The target is a DUF2850 domain-containing protein from Vibrio.

Target sequence: MKYIVFWALIILSFNGYSESGNLIPLTPLQNIFDQKGAWSSEKPKCQKVYEIPSVAVHLTVCEGWGMTTKFVRDGNVLLKETEFGDASYFKPYTIKTNQHEFIFADIGDQVSWGASIYNVTSEKILYLGYLVINPGSKDNYETPELFDIIEFTDHGDKVNIRFTETHHDFDEKGIAYNIDKDAYYYELTANSIVKVEGNKTEK

Starting binder sequence: MSERVREIAEEAPERDIEEVIEELVEALSGELLIVPVRDLSTGKRLVLAIEKDSSGDYYAFIGEDNEREIEALKALLSA

The two are predicted to dock like this:
Amino acid sequence: MKYIVFWALIILSFNGYSESGNLIPLTPLQNIFDQKGAWSSEKPKCQKVYEIPSVAVHLTVCEGWGMTTKFVRDGNVLLKETEFGDASYFKPYTIKTNQHEFIFADIGDQVSWGASIYNVTSEKILYLGYLVINPGSKDNYETPELFDIIEFTDHGDKVNIRFTETHHDFDEKGIAYNIDKDAYYYELTANSIVKVEGNKTEK
Amino acid sequence: MSERVREIAEEAPERDIEEVIEELVEALSGELLIVPVRDLSTGKRLVLAIEKDSSGDYYAFIGEDNEREIEALKALLSA
């Protein structure tokens, strides 16, 4: 077990304070709309409303031909996202640290396609982008849930998004290939998402 | 708001919800209405949020009669 002991010593010597970021729990946003009935002249139905209590915002999800989401405060639309293709679900979660509040939304159809990410402040809701994540090995019979294969750690002004197991992607020809859990991770800030290669050494 | 819309809204809690919606769809003109209604089969108090846009298309949603759900209905119908 020389490798394990050596690895632990390296961790303590380099990153005793930077790699020890606390795990951040993902909290589902509360759907507060139990629709009793809906009628329309053949336009898409809005189906869910979530609360973001810290900023008194409602997040609405309207299905139909494409998926539309809105962040609304006092009847004013703060941010409206255009369609996420043919996705059938949008499952929003909150991530809170002392410095930040983010919304992570699991988007997919039957299985996850990845996540849409927003920074939440009292002044605005900022769309940071969409991360393509295909959970699990390409050879798995059953696809794991997105949030069973990623974790978040607090590093002050950054949040790290790391994988806990193998995931996969597709090449230009649509052929699946596996990605090791340590191949890369993401750094999330108030205004950006940056991929960090896990096998790179300092230049 | 028209006199007709007000009359429908005032009577709505004692009427069938689908009939109320049908009459409001005819009477509304480019406006959003939040109306107390009731499920006549159970007696449960509910709220109807209904909007008709300038093209004549409409949306109607039913929620429970409480402040939290009324705000959710307003958010759903915000443009």

All structures and binding changes here are computed predictions, not measurements.

## I21L/E69Q

In the binder's second helix, I21 packs on target W39, while E69 in the third helix only grazes target I32 and D34. Does I21L/E69Q weaken the predicted interaction?

No, the modelled interaction tightens, and this variant becomes the baseline. L21 still meets W39, and Q69 hydrogen-bonds to the backbone of target I32, though binder E18 leaves W39 and binder I62 leaves target K36. Replacing an acid near D34 with a hydrogen-bond donor plausibly helps, but either substitution could be responsible.

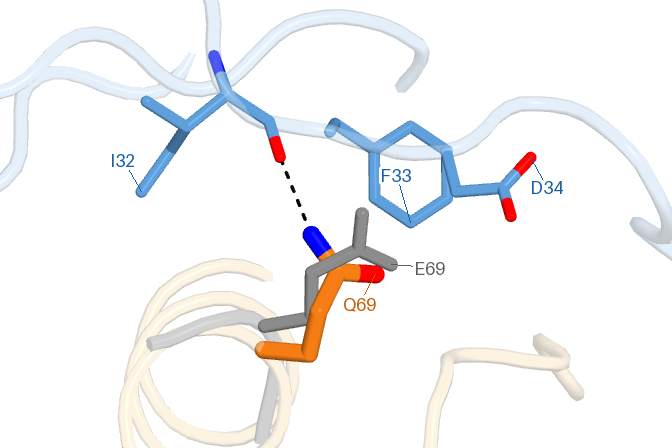
E69Q beside target I32, F33 and D34, with the old side chain gray, the new one orange and target residues blue. In every panel, a dashed line is a polar contact in that particular model; the text follows the consensus of the predictions, so the two can differ.

## Y58E/L77M

Y58, in the binder's third strand, lies against target W39, S40 and S41, pairing backbones with S41. Binder L77 brushes target K70. Would Y58E/L77M tighten or loosen the predicted grip?

Neither, likely, so the baseline stays. E58 makes only glancing contact with S40 and S41, and M77 still just brushes K70. Binder I62 regains its backbone bond to target K36, which may offset the losses around position 58.

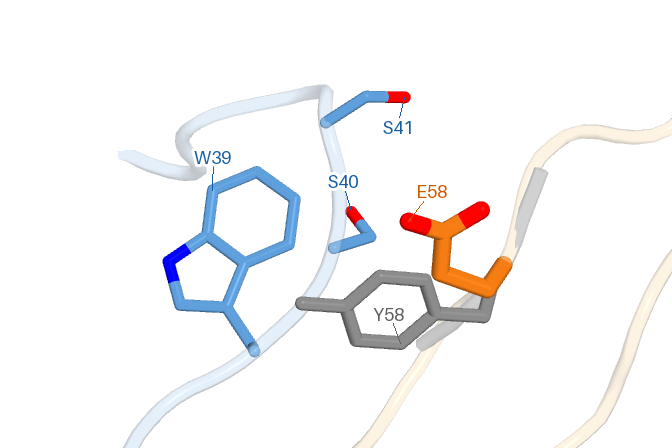
Y58E with target W39, S40 and S41.

## D57E/Y59K

On the same strand, D57 hydrogen-bonds to target S41 near the like-charged target E42, and Y59 rests on target S40. Do the predictions give a reason to prioritize D57E/Y59K?

No particular reason: computed binding is about unchanged, and the baseline stands. E57 loses the bond and remains near E42, while K59 scarcely reaches target W39 and S40. Binder I62 trades its backbone bond with target G37 for one to Q35. This end of the strand seems forgiving.

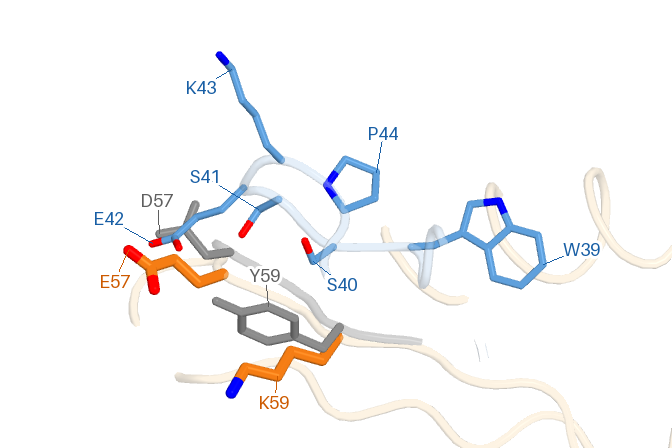
D57E/Y59K with target W39 through P44.

## F61M/E64K

Further along, binder F61 packs on target F33 and A38, and binder E64 sits near the acidic target D34. Is F61M/E64K tolerated without loss of predicted affinity?

Yes, with modelled affinity about the same, so the baseline is kept. M61 retains F33 but loses A38. K64 forms a salt bridge with D34, yet also lies against the positive target K36, so attraction and repulsion may cancel.

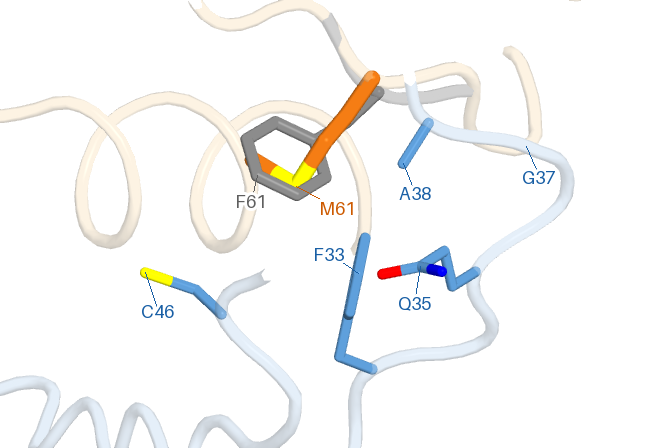
F61M with target F33, Q35, G37, A38 and C46.

## R68D/A75E

In the binder's third helix, R68 packs on target I32 and forms a salt bridge with target E51. Binder A75 fits against target H58 and V72, its backbone bonded to K70. Does R68D/A75E weaken the predicted interaction?

Yes, severely, and the baseline remains. The complex can no longer be modelled with confidence. D68 would face E51 with a like charge, and E75 would push a larger, charged group into a snug site. Either could be enough.

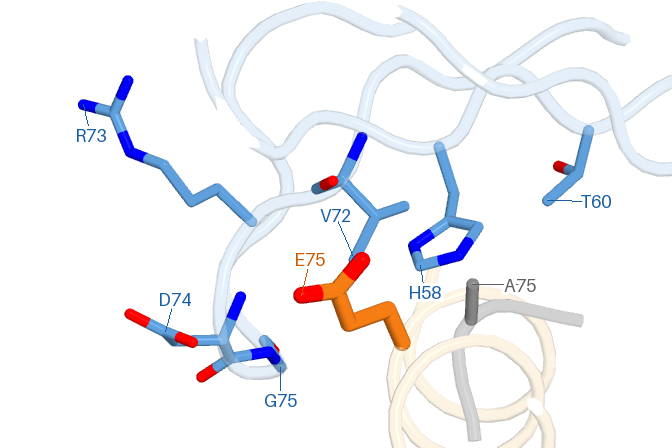
A75E overlaid on the baseline's pose, with target H58, T60 and V72 through G75.

## I17P/F61K

I17, in the binder's second helix, has no lasting target contact, while F61 rests on target F33 and A38. Would I17P/F61K tighten or loosen the modelled grip?

Tighten it, according to the prediction, giving a new baseline. K61 keeps both contacts, adds target Q47, and hydrogen-bonds to the backbone of target Q35 and G37. Lysine's hydrocarbon stem can pack while its tip donates bonds, which neither phenylalanine nor methionine can do. P17 stays off the interface, but may contribute through the fold.

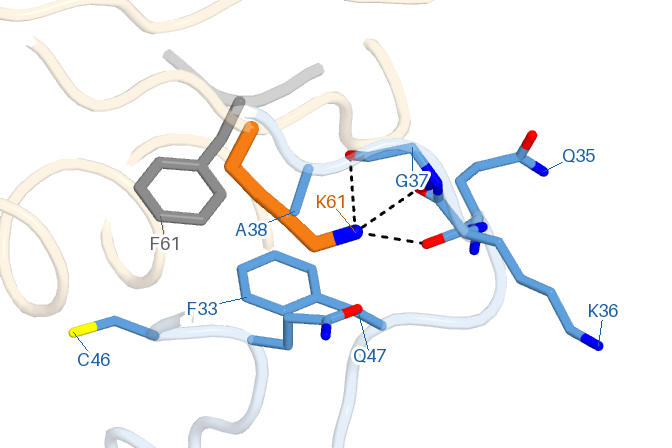
F61K with target F33, Q35 through A38, C46 and Q47.

## E18Q/I62V

Binder E18 and I62 both touch target W39 in this baseline. I62 also packs on target Q35 and pairs backbones with G37. Should E18Q/I62V be prioritized on predicted binding?

No, deprioritize it and keep the baseline; computed binding falls sharply. No reliable pose emerges. Valine is just one carbon shorter, but that carbon may be needed to reach W39. The lost charge at 18 could also matter.

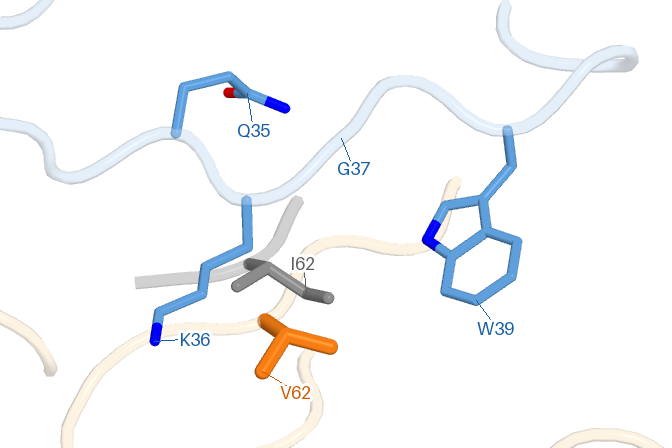
I62V with target Q35, K36, G37 and W39.

## L73F/L76I

In the binder's third helix, L73 meets target F33, and L76 nestles among target C46, V49 and T60. Is L73F/L76I tolerated without loss of predicted affinity?

No, much of the modelled affinity is lost, and the baseline holds. F73 still meets F33, while I76 keeps C46 and V49 but exchanges T60 for F33. Binder K61 loses its bonds to target Q35 and G37, bonding to the D34 backbone instead. Shape seems to matter even among hydrophobic residues, with a changed fit here perhaps disturbing the neighboring strand.

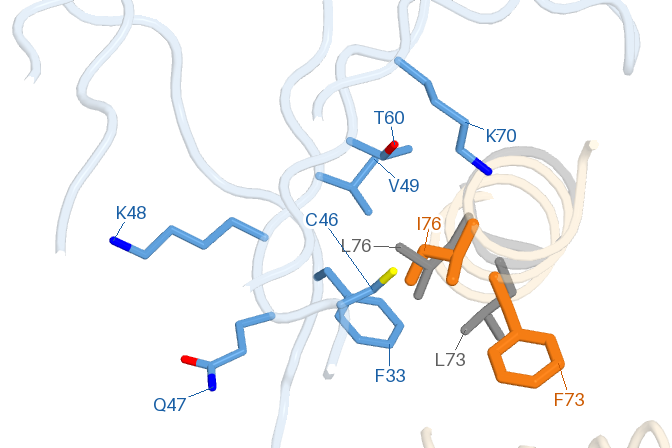
L73F/L76I with target F33, C46 through V49, T60 and K70.

## G56Y/R68F

G56, on the binder's third strand, skims target S41. Binder R68 lies on target I32 and pairs with E51. Does G56Y/R68F weaken the predicted interaction?

Yes, greatly, so the baseline is unchanged. The binder finds no dependable placement. Phenylalanine cannot make the salt bridge, and tyrosine may not accept glycine's backbone geometry. Both replacements of R68 accompany large predicted losses, though neither is tested alone.

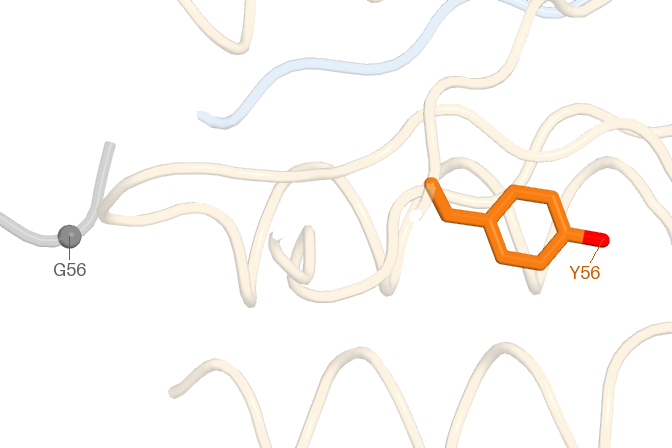
G56Y overlaid on the baseline's pose, with no target residue near enough to draw.

## Q69F/E71Q

Binder Q69 hydrogen-bonds to the backbone of target I32 and packs on I32 and F33, while binder E71 grazes target H58. Would Q69F/E71Q tighten or loosen the predicted grip?

Loosen it considerably in the model, leaving the baseline in place. The pose becomes uncertain. A phenyl ring cannot supply glutamine's hydrogen bond and may crowd the target loop. That seems the likelier cause, although E71Q is not excluded.

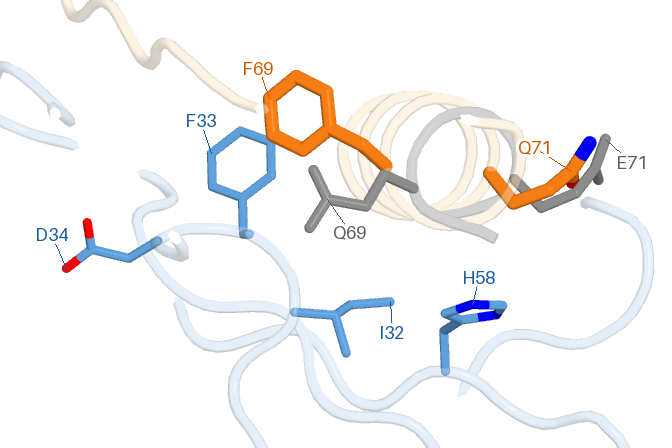
Q69F/E71Q with target I32, F33, D34 and H58.

## L21I/A72L

Binder L21 sits on target W39, and A72, in the third helix, tucks against target I32, F33 and V49. Do the predictions support prioritizing L21I/A72L?

No, expected binding drops steeply, and the baseline stays. There is no trustworthy pose to inspect. The starting design docks with I21, so suspicion falls mainly on L72, which probably overfills a space suited to a methyl group.

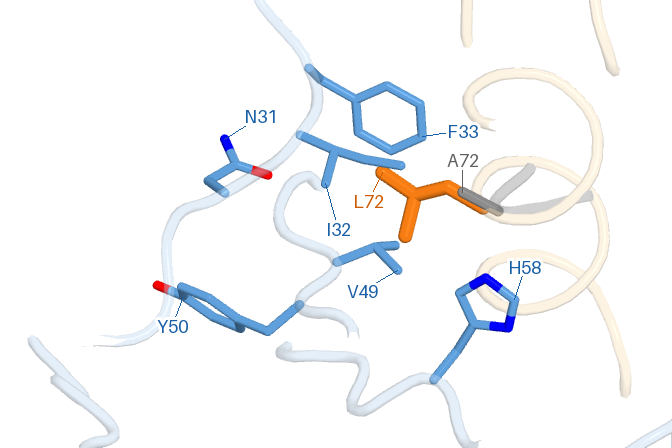
A72L overlaid on the baseline's pose, with target N31, I32, F33, V49, Y50 and H58.

## L32R/A79E

L32, in the binder's first strand, makes no regular target contact, and the terminal A79 brushes target V77. Is L32R/A79E tolerated without loss of predicted affinity?

Yes, and computed affinity even improves, making this the baseline. Binder R32 remains off the interface, and E79 still only brushes V77. The contacts do not explain the gain.

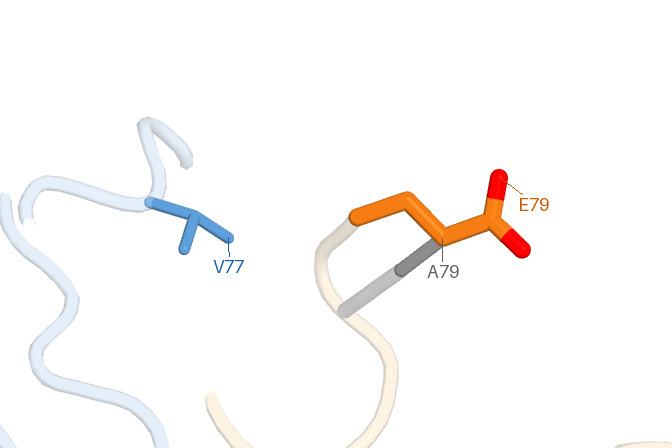
A79E beside target V77.

## A72I/L76Y

Binder A72 faces target I32, F33 and V49. One helical turn on, L76 faces target C46, V49 and T60. Does A72I/L76Y weaken the predicted interaction?

Yes, drastically, and the baseline is retained. No convincing complex forms in the model. Both side chains grow where the helix already lies close to the target, so they probably prop it away.

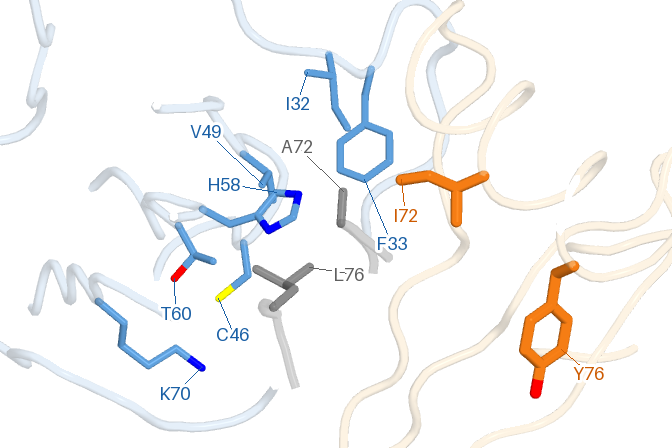
A72I/L76Y overlaid on the baseline's pose, with target I32, F33, C46, V49, H58, T60 and K70.

## L21W/D53Q

Binder L21 packs on target W39, whereas D53, in the binder's second strand, has no consistent target partner. Would L21W/D53Q tighten or loosen the modelled grip?

The prediction is a far looser grip, so the baseline stands. The binder's position is left unresolved. Tryptophan may be too bulky for a site that accepts leucine or isoleucine, though D53Q could also unsettle the fold.

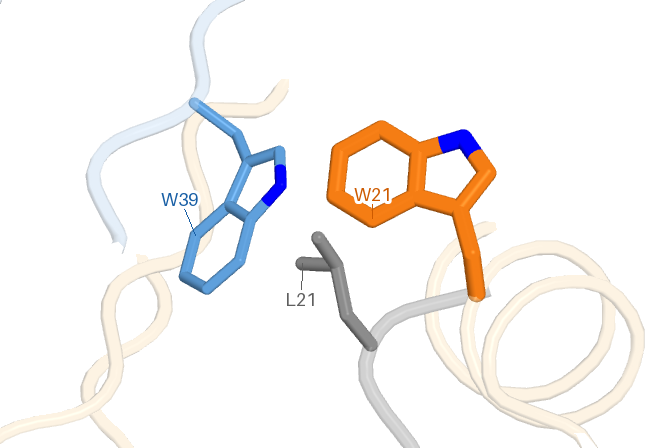
L21W overlaid on the baseline's pose, with target W39.

## I62S/E71H

Binder I62 pairs backbones with target G37 and packs on G37 and W39. Binder E71 lightly touches target H58. Should I62S/E71H be prioritized on predicted binding?

No, modelled binding falls a long way, and the baseline remains. Again the docking is unreliable. Serine removes most of the hydrophobic surface offered to W39, echoing I62V. However, both variants altering E71 also fare badly, so the blame cannot be divided.

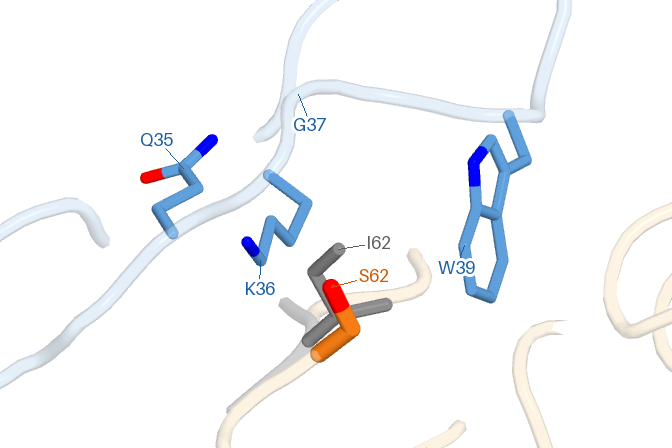
I62S with target Q35, K36, G37 and W39.

## E64P/E79D

E64, on the binder's third strand, now has no stable target contact, and binder E79 grazes target V77. Is E64P/E79D tolerated without loss of predicted affinity?

No, expected affinity suffers heavily, and the baseline is kept. No pose is well supported, and the sparse contacts offer little explanation. Since lysine is tolerated at 64, proline's rigid backbone may be the problem, though E79D could contribute.

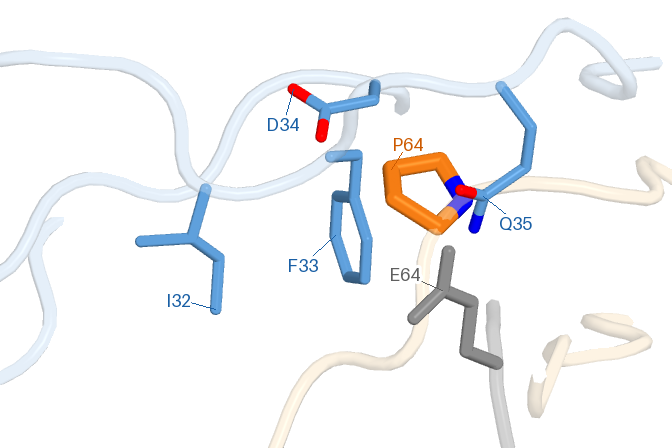
E64P overlaid on the baseline's pose, with target I32 through Q35.

## What the target wants

The best design carries I21L/E69Q, I17P/F61K and L32R/A79E. It has a confidently modelled interface and is predicted to bind far better than the start.

Final binder sequence: MSERVREIAEEAPERDPEEVLEELVEALSGERLIVPVRDLSTGKRLVLAIEKDSSGDYYAKIGEDNERQIEALKALLSE

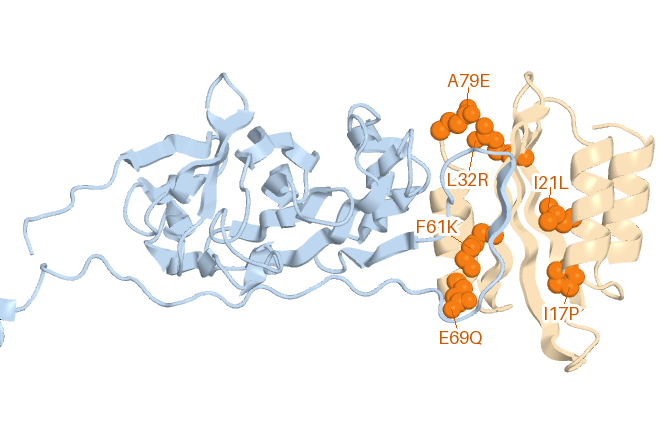
The final complex, with the target pale blue, the binder pale orange and side chains that differ from the start as orange spheres.

The predictions favor a binder strand, residues 58 to 62, that pairs backbones with target G37, W39 and S41. Around W39, they favor medium-sized aliphatic side chains, binder L21 and I62. At binder positions 61 and 69, they favor lysine and glutamine, which can both pack on target F33 and donate hydrogen bonds to the backbone of its loop.

Along the binder's third helix, the preferred pattern is arginine at 68 for target E51, small alanines at 72 and 75, and leucines at 73 and 76 against the patch formed by target F33, C46, V49 and T60. Binder positions 57 to 59 appear more permissive in their side chains.

Because substitutions come in pairs, each preference is an inference. Still, the predictions argue against removing the charge at binder position 68, enlarging 21, 72 or 75, reshaping 73 and 76, shrinking 62, or placing an aromatic ring at 69 or proline at 64.